The target is a universal stress protein family protein from Filimonas, possibly a single domain of it.

Target sequence: MKNIVIPTDFTVHSLDIIVATVEKYKAEQLNILLMHGLTMPDSLSDLLLFGRNNDRYKLITKEFENACMIIKNRYASVITNISIRFMHGNTRHAFRNFLHANTIDLIVYPADYVLQKACNNSIDISGLLTYAKCDIDRVALQPQPGDVKQIRMADLLLAVS

Starting binder: SKEFFEELREASKELKKQMKKNGLSEDIIEYVTGGFDEIIDNQDNIDYEYVEEQYELLSDAVKDLKKKGGDPDIIKALTELVKILDKELNQ

Predicted complex (target, then binder):
């Protein structure tokens, strides 16, 4: 069992990275955590008073959830679970705490795709990668030359699933 | 000291309990308390600058929550953490 974190921008297209990852690690059992970083609230007290507000979960569209379910079901022999987690804060400690709390063994980061900004508070975690204590694998969303046919998310969604 | 880590662990656990009781989601609880778990897991290499940052953050939060009418059980749990960090910083 390998606990993998993959940053997400909540676009269905970005989920092609999961398909590529499964092809690379198909001898493994993968627990996949899709992560999205958000800036820290102005103060800890505001977070504790108003943190019951779940507006951030609106970033997770029904289309995105359905796509995750389709991927999980298609690759159920490799993927144990797909979950979504928010990371709060843009600091070395926030990032390392997140990785530790979620027992992350590997970070999979897109090699050929620039994550889109999902909301005003979204964080670009690329600058935090150097603080990881675990391995980092940069995985291309596009099939490499000579690869066996790789299914795209668009194809999965167009098929009668 | 060994006493510090044991006290920090117990106080962090109590804060997590009160945050869950108050309906705060796991990602918020992880954000607030995750740094204490890191300190506890790295006893041989304590980052005292980080400990001081946590002390100041929590102290400000206690002051603000008292002023704004925050949950008394959360305020109590935070206050205990402040005391533990203060003791370690000023031993």
């Amino acid at each position: 069992m390998k606990n993998i974190v993959i940053p997400t921008d909540f676009t269905v297209h970005s989920l092609d990275i999961i398909v590529a990852t499964v092809e690379k690690y198909k001898a493994e059992q993968l627990n996949i955590l899709l992560m999205h970083g958000l800036t820290m609230p102005d103060s800890l007290s505001d977070l504790l008073l108003f943190g019951r507000n779940n507006d951030r979960y609106k970033l997770i569209t029904k289309e995105f959830e359905n796509a995750c379910m389709i991927i999980k079901n298609r690759y159920a022999s490799v993927i144990t679970n797909i979950s979504i987690r928010f990371m709060h804060g843009n600091t070395r400690h926030a990032f390392r705490n997140f990785l530790h709390a979620n027992t992350i063994d590997l970070i999979v980061y897109p090699a050929d795709y620039v994550l889109q900004k999902a909301c005003n508070n979204s964080i670009d975690i690329s600058g935090l990668l150097t603080y990881a204590k675990c391995d980092i694998d940069r995985v291309a969303l596009q099939p490499q030359p000579g690869d066996v046919k790789q299914i795209r998310m668009a194809d999965l969604l167009l098929a009668v699933s | 000291s060994k006493e510090f880590f044991e006290e920090l662990r117990e106080a962090s656990k109590e804060l997590k309990k009160q945050m869950k009781k108050n309906g705060l989601s796991e990602d918020i609880i992880e954000y607030v308390t995750g740094g204490f778990d890191e300190i506890i897991d790295n006893q041989d290499n304590i980052d005292y600058e980080y400990v001081e940052e946590q002390y100041e953050l929590l102290s400000d939060a206690v002051k603000d929550l008292k002023k704004k009418g925050g949950d008394p059980d959360i305020i109590k749990a935070l206050t205990e953490l402040v005391k533990i960090l203060d003791k370690e910083l000023n031993q």

Every structure and every effect on binding described here is computed, not measured.

## Variant 1: positions 34 and 68

We begin with G34->S and K68->N in the binder, a pair predicted to be severely damaging. In the starting design, our template, G34 just grazes target N97, while K68 forms a salt bridge with target D46 and rests against L49. Asparagine lacks the charge for that bridge, but the variant has no reliable docked structure, so we cannot apportion blame.

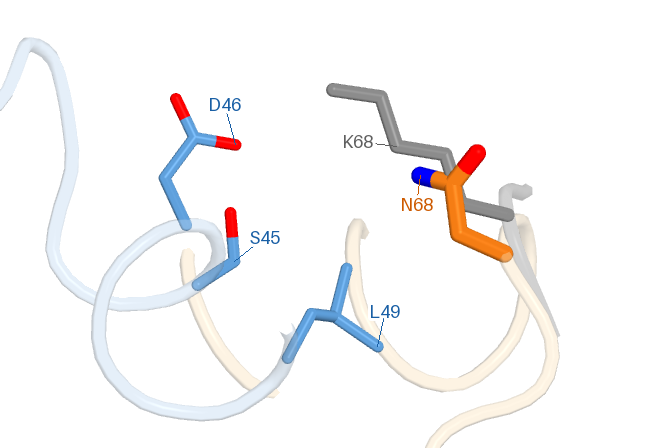
K68->N near target S45, D46 and L49, with the old side chain gray, the new one orange and target residues blue. Dashes in these pictures mark polar contacts in a single prediction; the description keeps to bonds found in a majority of the models.

## Variant 2: positions 58 and 65

L58->A with L65->F is far inferior by the score. Both leucines lie in the binder's third helix, where L58 brushes target L44 and L65 sits against S45, L48 and L49. No convincing complex emerges. Alanine may leave a cavity, or phenylalanine may crowd this largely hydrophobic patch.

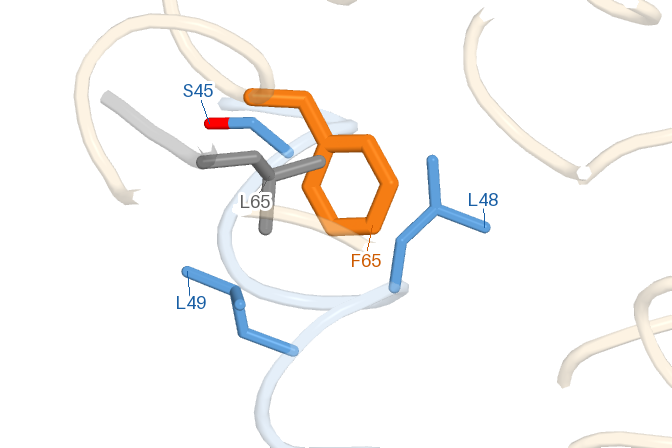
L65->F beside target S45, L48 and L49.

## Variant 3: positions 30 and 65

Combining E30->R and L65->K is predicted to be very damaging. Template E30 touches target A101 and hydrogen-bonds to N102. The variant reverses that charge and puts another charge where L65 meets the target's leucines. The latter looks costly, though the docking is too uncertain to confirm it.

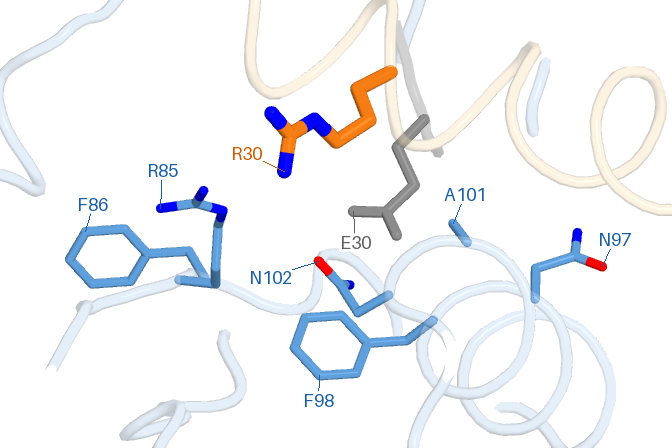
E30->R with target R85, A101 and N102.

## Variant 4: positions 19 and 68

With M19->F and K68->N, the design is inferior by the score. Binder F19 meets target L48, as methionine did. N68 still touches L49, but the salt bridge to D46 is gone, as is the contact between binder L24 and target G51. The missing charge pair is a plausible cost, although F19 may contribute.

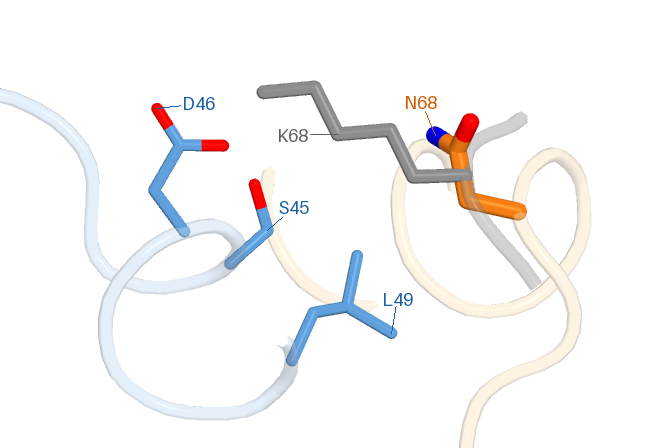
K68->N next to target S45, D46 and L49.

## Variant 5: positions 31 and 78

Next come Y31->K and L78->F, together predicted to be highly damaging. Y31, in the binder's second helix, lies against target M40, L47 and H88, whereas L78, in the fourth, scarcely reaches L48. The variant finds no dependable placement. Lysine seems a poor substitute for a ring among those side chains, but F78 could also disturb the fold.

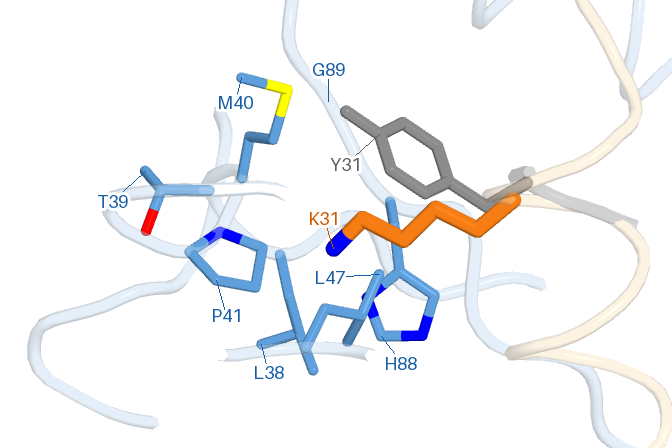
Y31->K laid onto the template's pose, near target M40, L47 and H88.

## Variant 6: positions 28 and 30

I28->L with E30->I is far superior by the score. Binder residue 28 keeps its contacts with target L47 and H88 and trades R56 for G51. I30 stays against A101 but gives up the hydrogen bond to N102, and binder L24 now reaches target L48. Better nonpolar packing may outweigh the lost bond, though we cannot credit either mutation alone. This becomes the template.

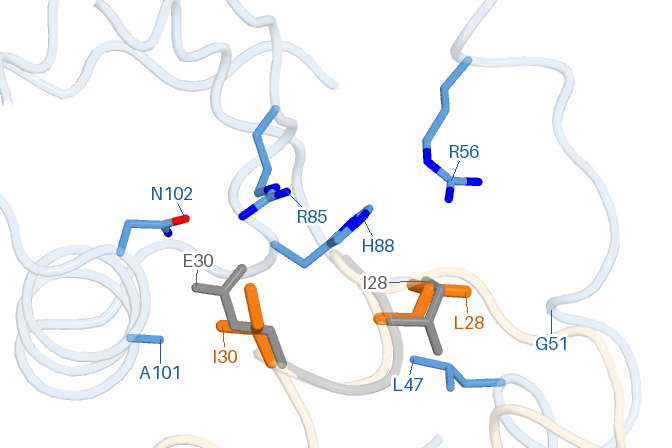
I28->L and E30->I among target L47, G51, H88, A101 and N102.

## Variant 7: positions 30 and 68

Introducing I30->Y and K68->W is predicted to be strongly damaging. Large rings replace the isoleucine on target A101 and the lysine paired with target D46. Crowding or the loss of charge could be responsible, but there is no trustworthy complex to inspect.

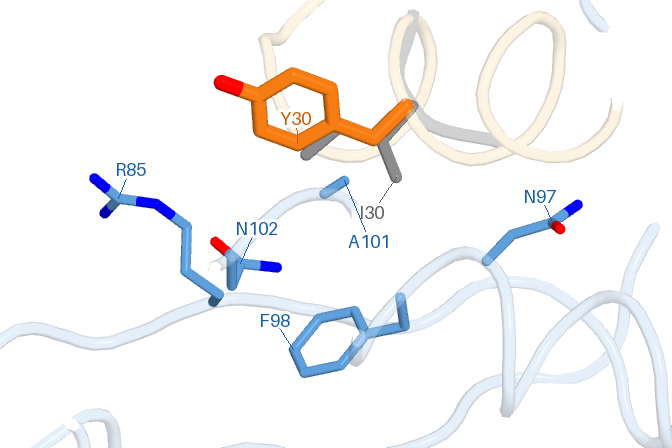
I30->Y near target N97, F98, A101 and N102.

## Variant 8: positions 34 and 61

G34->H plus A61->S leaves the design far inferior by the score. In the template, G34 lightly touches target N97 and A61 rests on target L44. Histidine demands more room, and serine brings a hydroxyl to a hydrophobic contact. Either might explain why the binder has no well-defined docking position.

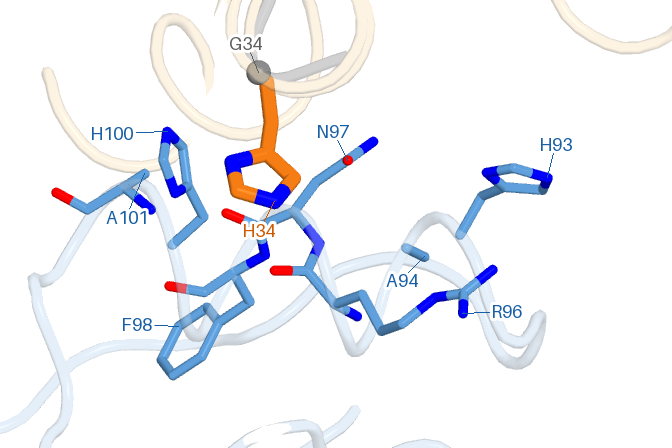
G34->H superimposed on the template's pose, by target H93, N97 and H100.

## Variant 9: positions 2 and 38

The pair K2->M and E38->L is predicted to be advantageous. Binder position 2 has no persistent target contact before or after. E38, which bridged to target R96 in the starting design, only skims R96, N97, H100 and K133 in this template, whereas leucine settles against H100. Meanwhile, binder D27 leaves target R56 and H88 for a salt bridge with R85 and a hydrogen bond to the F86 backbone.

Replacing a loosely engaged charge with a nonpolar contact may help, although an indirect effect of M2 remains possible. We carry both mutations forward.

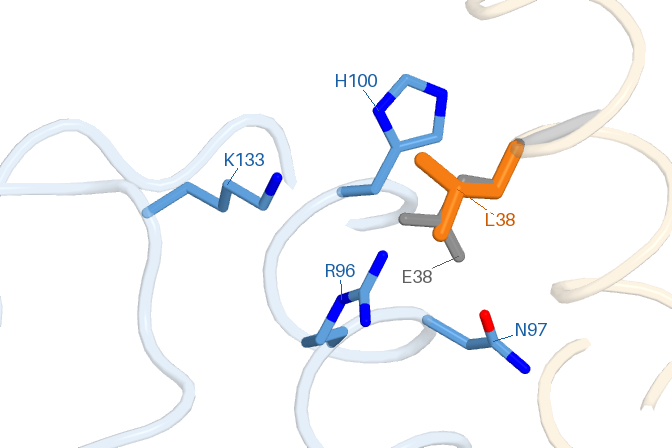
E38->L with target R96, N97, H100 and K133.

## Variant 10: positions 28 and 34

For L28->S with G34->I, the result is much inferior by the score. Template L28 lies against target G51 and H88, but serine touches only L47, and I34 makes no lasting contact. The whole binder shifts, separating its L24, I30 and L38 from target R52, A101 and H100, respectively. Serine may be too small to anchor the helix, or isoleucine too bulky for the glycine's place.

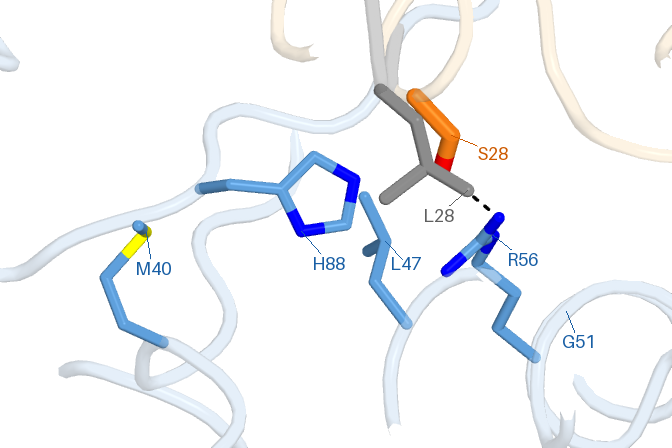
L28->S among target M40, L47, G51 and H88.

## Variant 11: positions 27 and 74

D27->E and I74->E together are predicted to be damaging. The longer acid at binder position 27 keeps its hydrogen bond to the target F86 backbone and lies along R85 and F86, but its salt bridge moves from R85 to R56. Residue 74 grazes target L48 either way, and binder V32 loses target L44. That lost packing, or a new charge near a leucine, may be the cost.

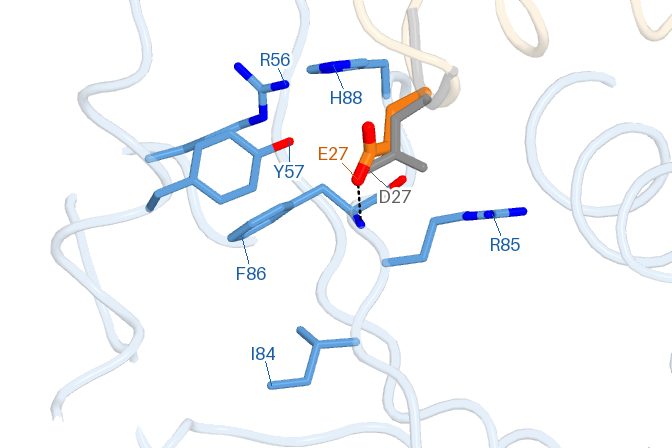
D27->E beside target R56, R85 and F86.

## Variant 12: positions 25 and 31

S25->R paired with Y31->I proves far inferior by the score, with no credible bound structure. S25, in a binder loop, hydrogen-bonds to target R56, so an arginine here risks repulsion. Isoleucine is hydrophobic but may not span target M40, L47 and H88 as tyrosine does. Both replacements of Y31 fare badly, each alongside another mutation.

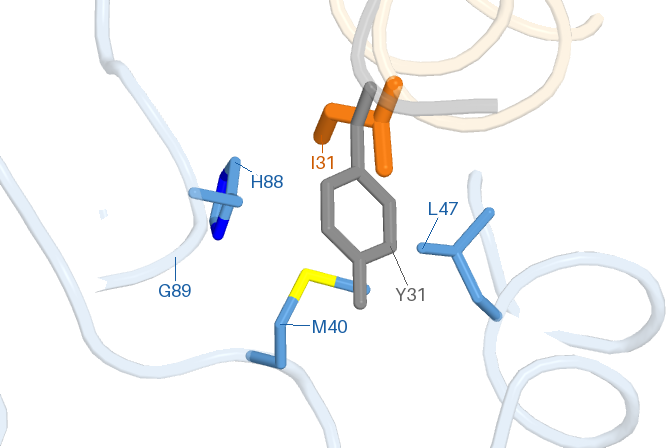
Y31->I near target M40, L47, H88 and G89.

## Variant 13: positions 24 and 38

Now take L24->F and L38->Y, which are predicted to be advantageous. In the binder's loop, F24 retains leucine's contacts with target L48, G51 and R52. Y38 keeps target H100 and adds R96, while binder L28 loses target G51. Flat rings can lie well against arginine and histidine, which may explain the joint gain. Both mutations enter the template.

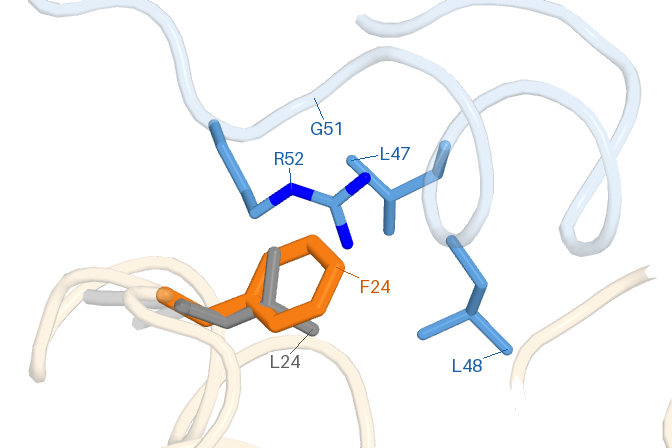
L24->F with target L47, L48, G51 and R52.

## Variant 14: positions 24 and 28

Making F24->W and L28->M is predicted to be severely damaging. Both binder residues keep their target partners: L48, G51 and R52 for position 24, and M40, L47 and H88 for position 28. Binder M19 loses target L48, and D27 exchanges its hydrogen bond to the target F86 backbone for bonds with R56 and H88. Binder N22 also gains a backbone hydrogen bond to target R52. These contacts do not account for so large a decline.

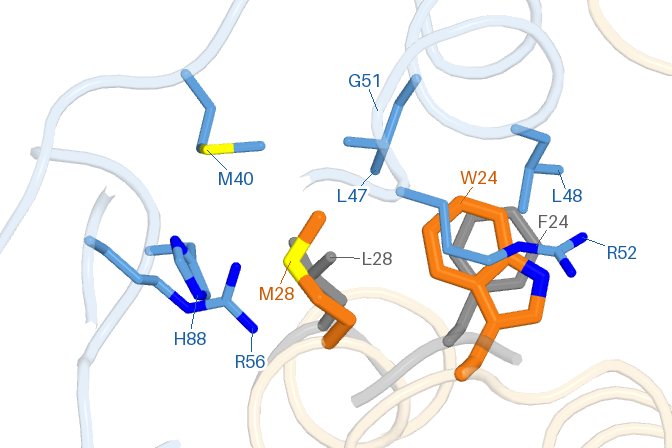
F24->W and L28->M among target M40, L47, L48, R52 and H88.

## Variant 15: positions 26 and 57

With E26->K and L57->W, the design is far inferior by the score. Binder E26 has no stable target contact, but lysine brings a positive charge close to target R85. W57 keeps target L44 and adds H93. Binder N22 and D27 gain bonds to target R52 and R56, respectively, yet D27 no longer lies against R85, nor binder Y38 against R96. Charge repulsion or displacement by the large ring may outweigh the additions.

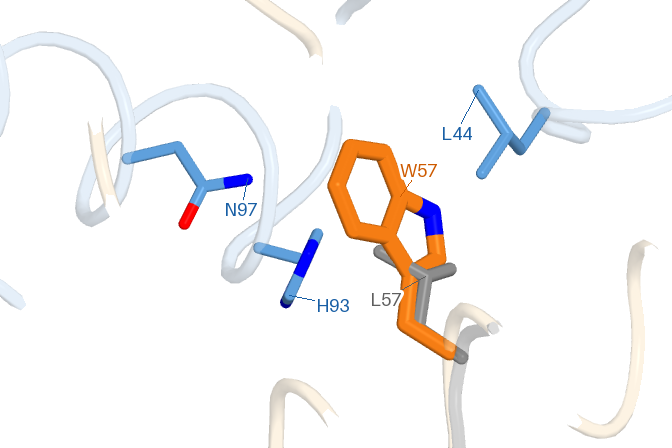
L57->W near target L44, H93 and N97, with the old binder laid onto the new pose.

## What the predictions favor

The best design is variant 13, carrying K2->M, L24->F, I28->L, E30->I and E38->Y. It is far superior to the starting binder by the score, and its interface is modelled with confidence.

Final binder: SMEFFEELREASKELKKQMKKNGFSEDLIIYVTGGFDYIIDNQDNIDYEYVEEQYELLSDAVKDLKKKGGDPDIIKALTELVKILDKELNQ

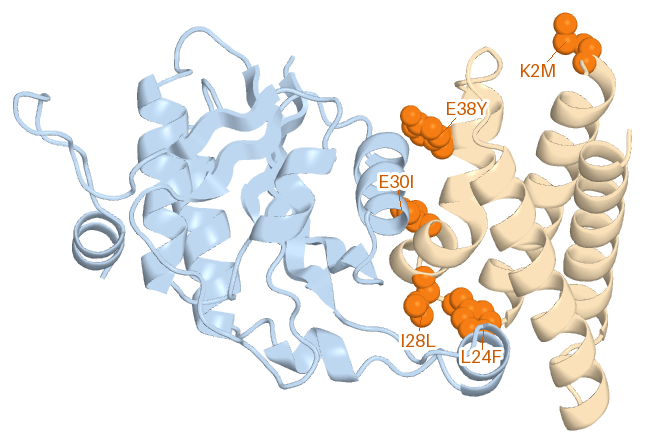
The final complex, with the target pale blue, the binder pale orange and side chains that differ from the start as orange spheres.

Because the mutations come in pairs, preferences at single positions remain inferences. The predictions favor a nonpolar surface over target L44, L47, L48 and L49, supplied by binder M19, F24, L28, Y31, V32, L57, A61 and L65. They also favor binder I30 against target A101, and an aromatic residue at binder position 38 against target R96 and H100.

Around that surface, the favored design retains polar partners: binder S25 for target R56, D27 for the F86 backbone, D41 for H100, Y50 for N97, D64 for S45, and a positive K68 for D46.

The predictions argue for keeping binder G34 and Y31, and against polar or charged replacements at binder positions 28, 61 and 65. They also discourage positive charges near target R56 and R85. Extra bulk is no general remedy: phenylalanine at binder position 24 belongs to the best design, while every variant introducing tryptophan is predicted to be strongly damaging.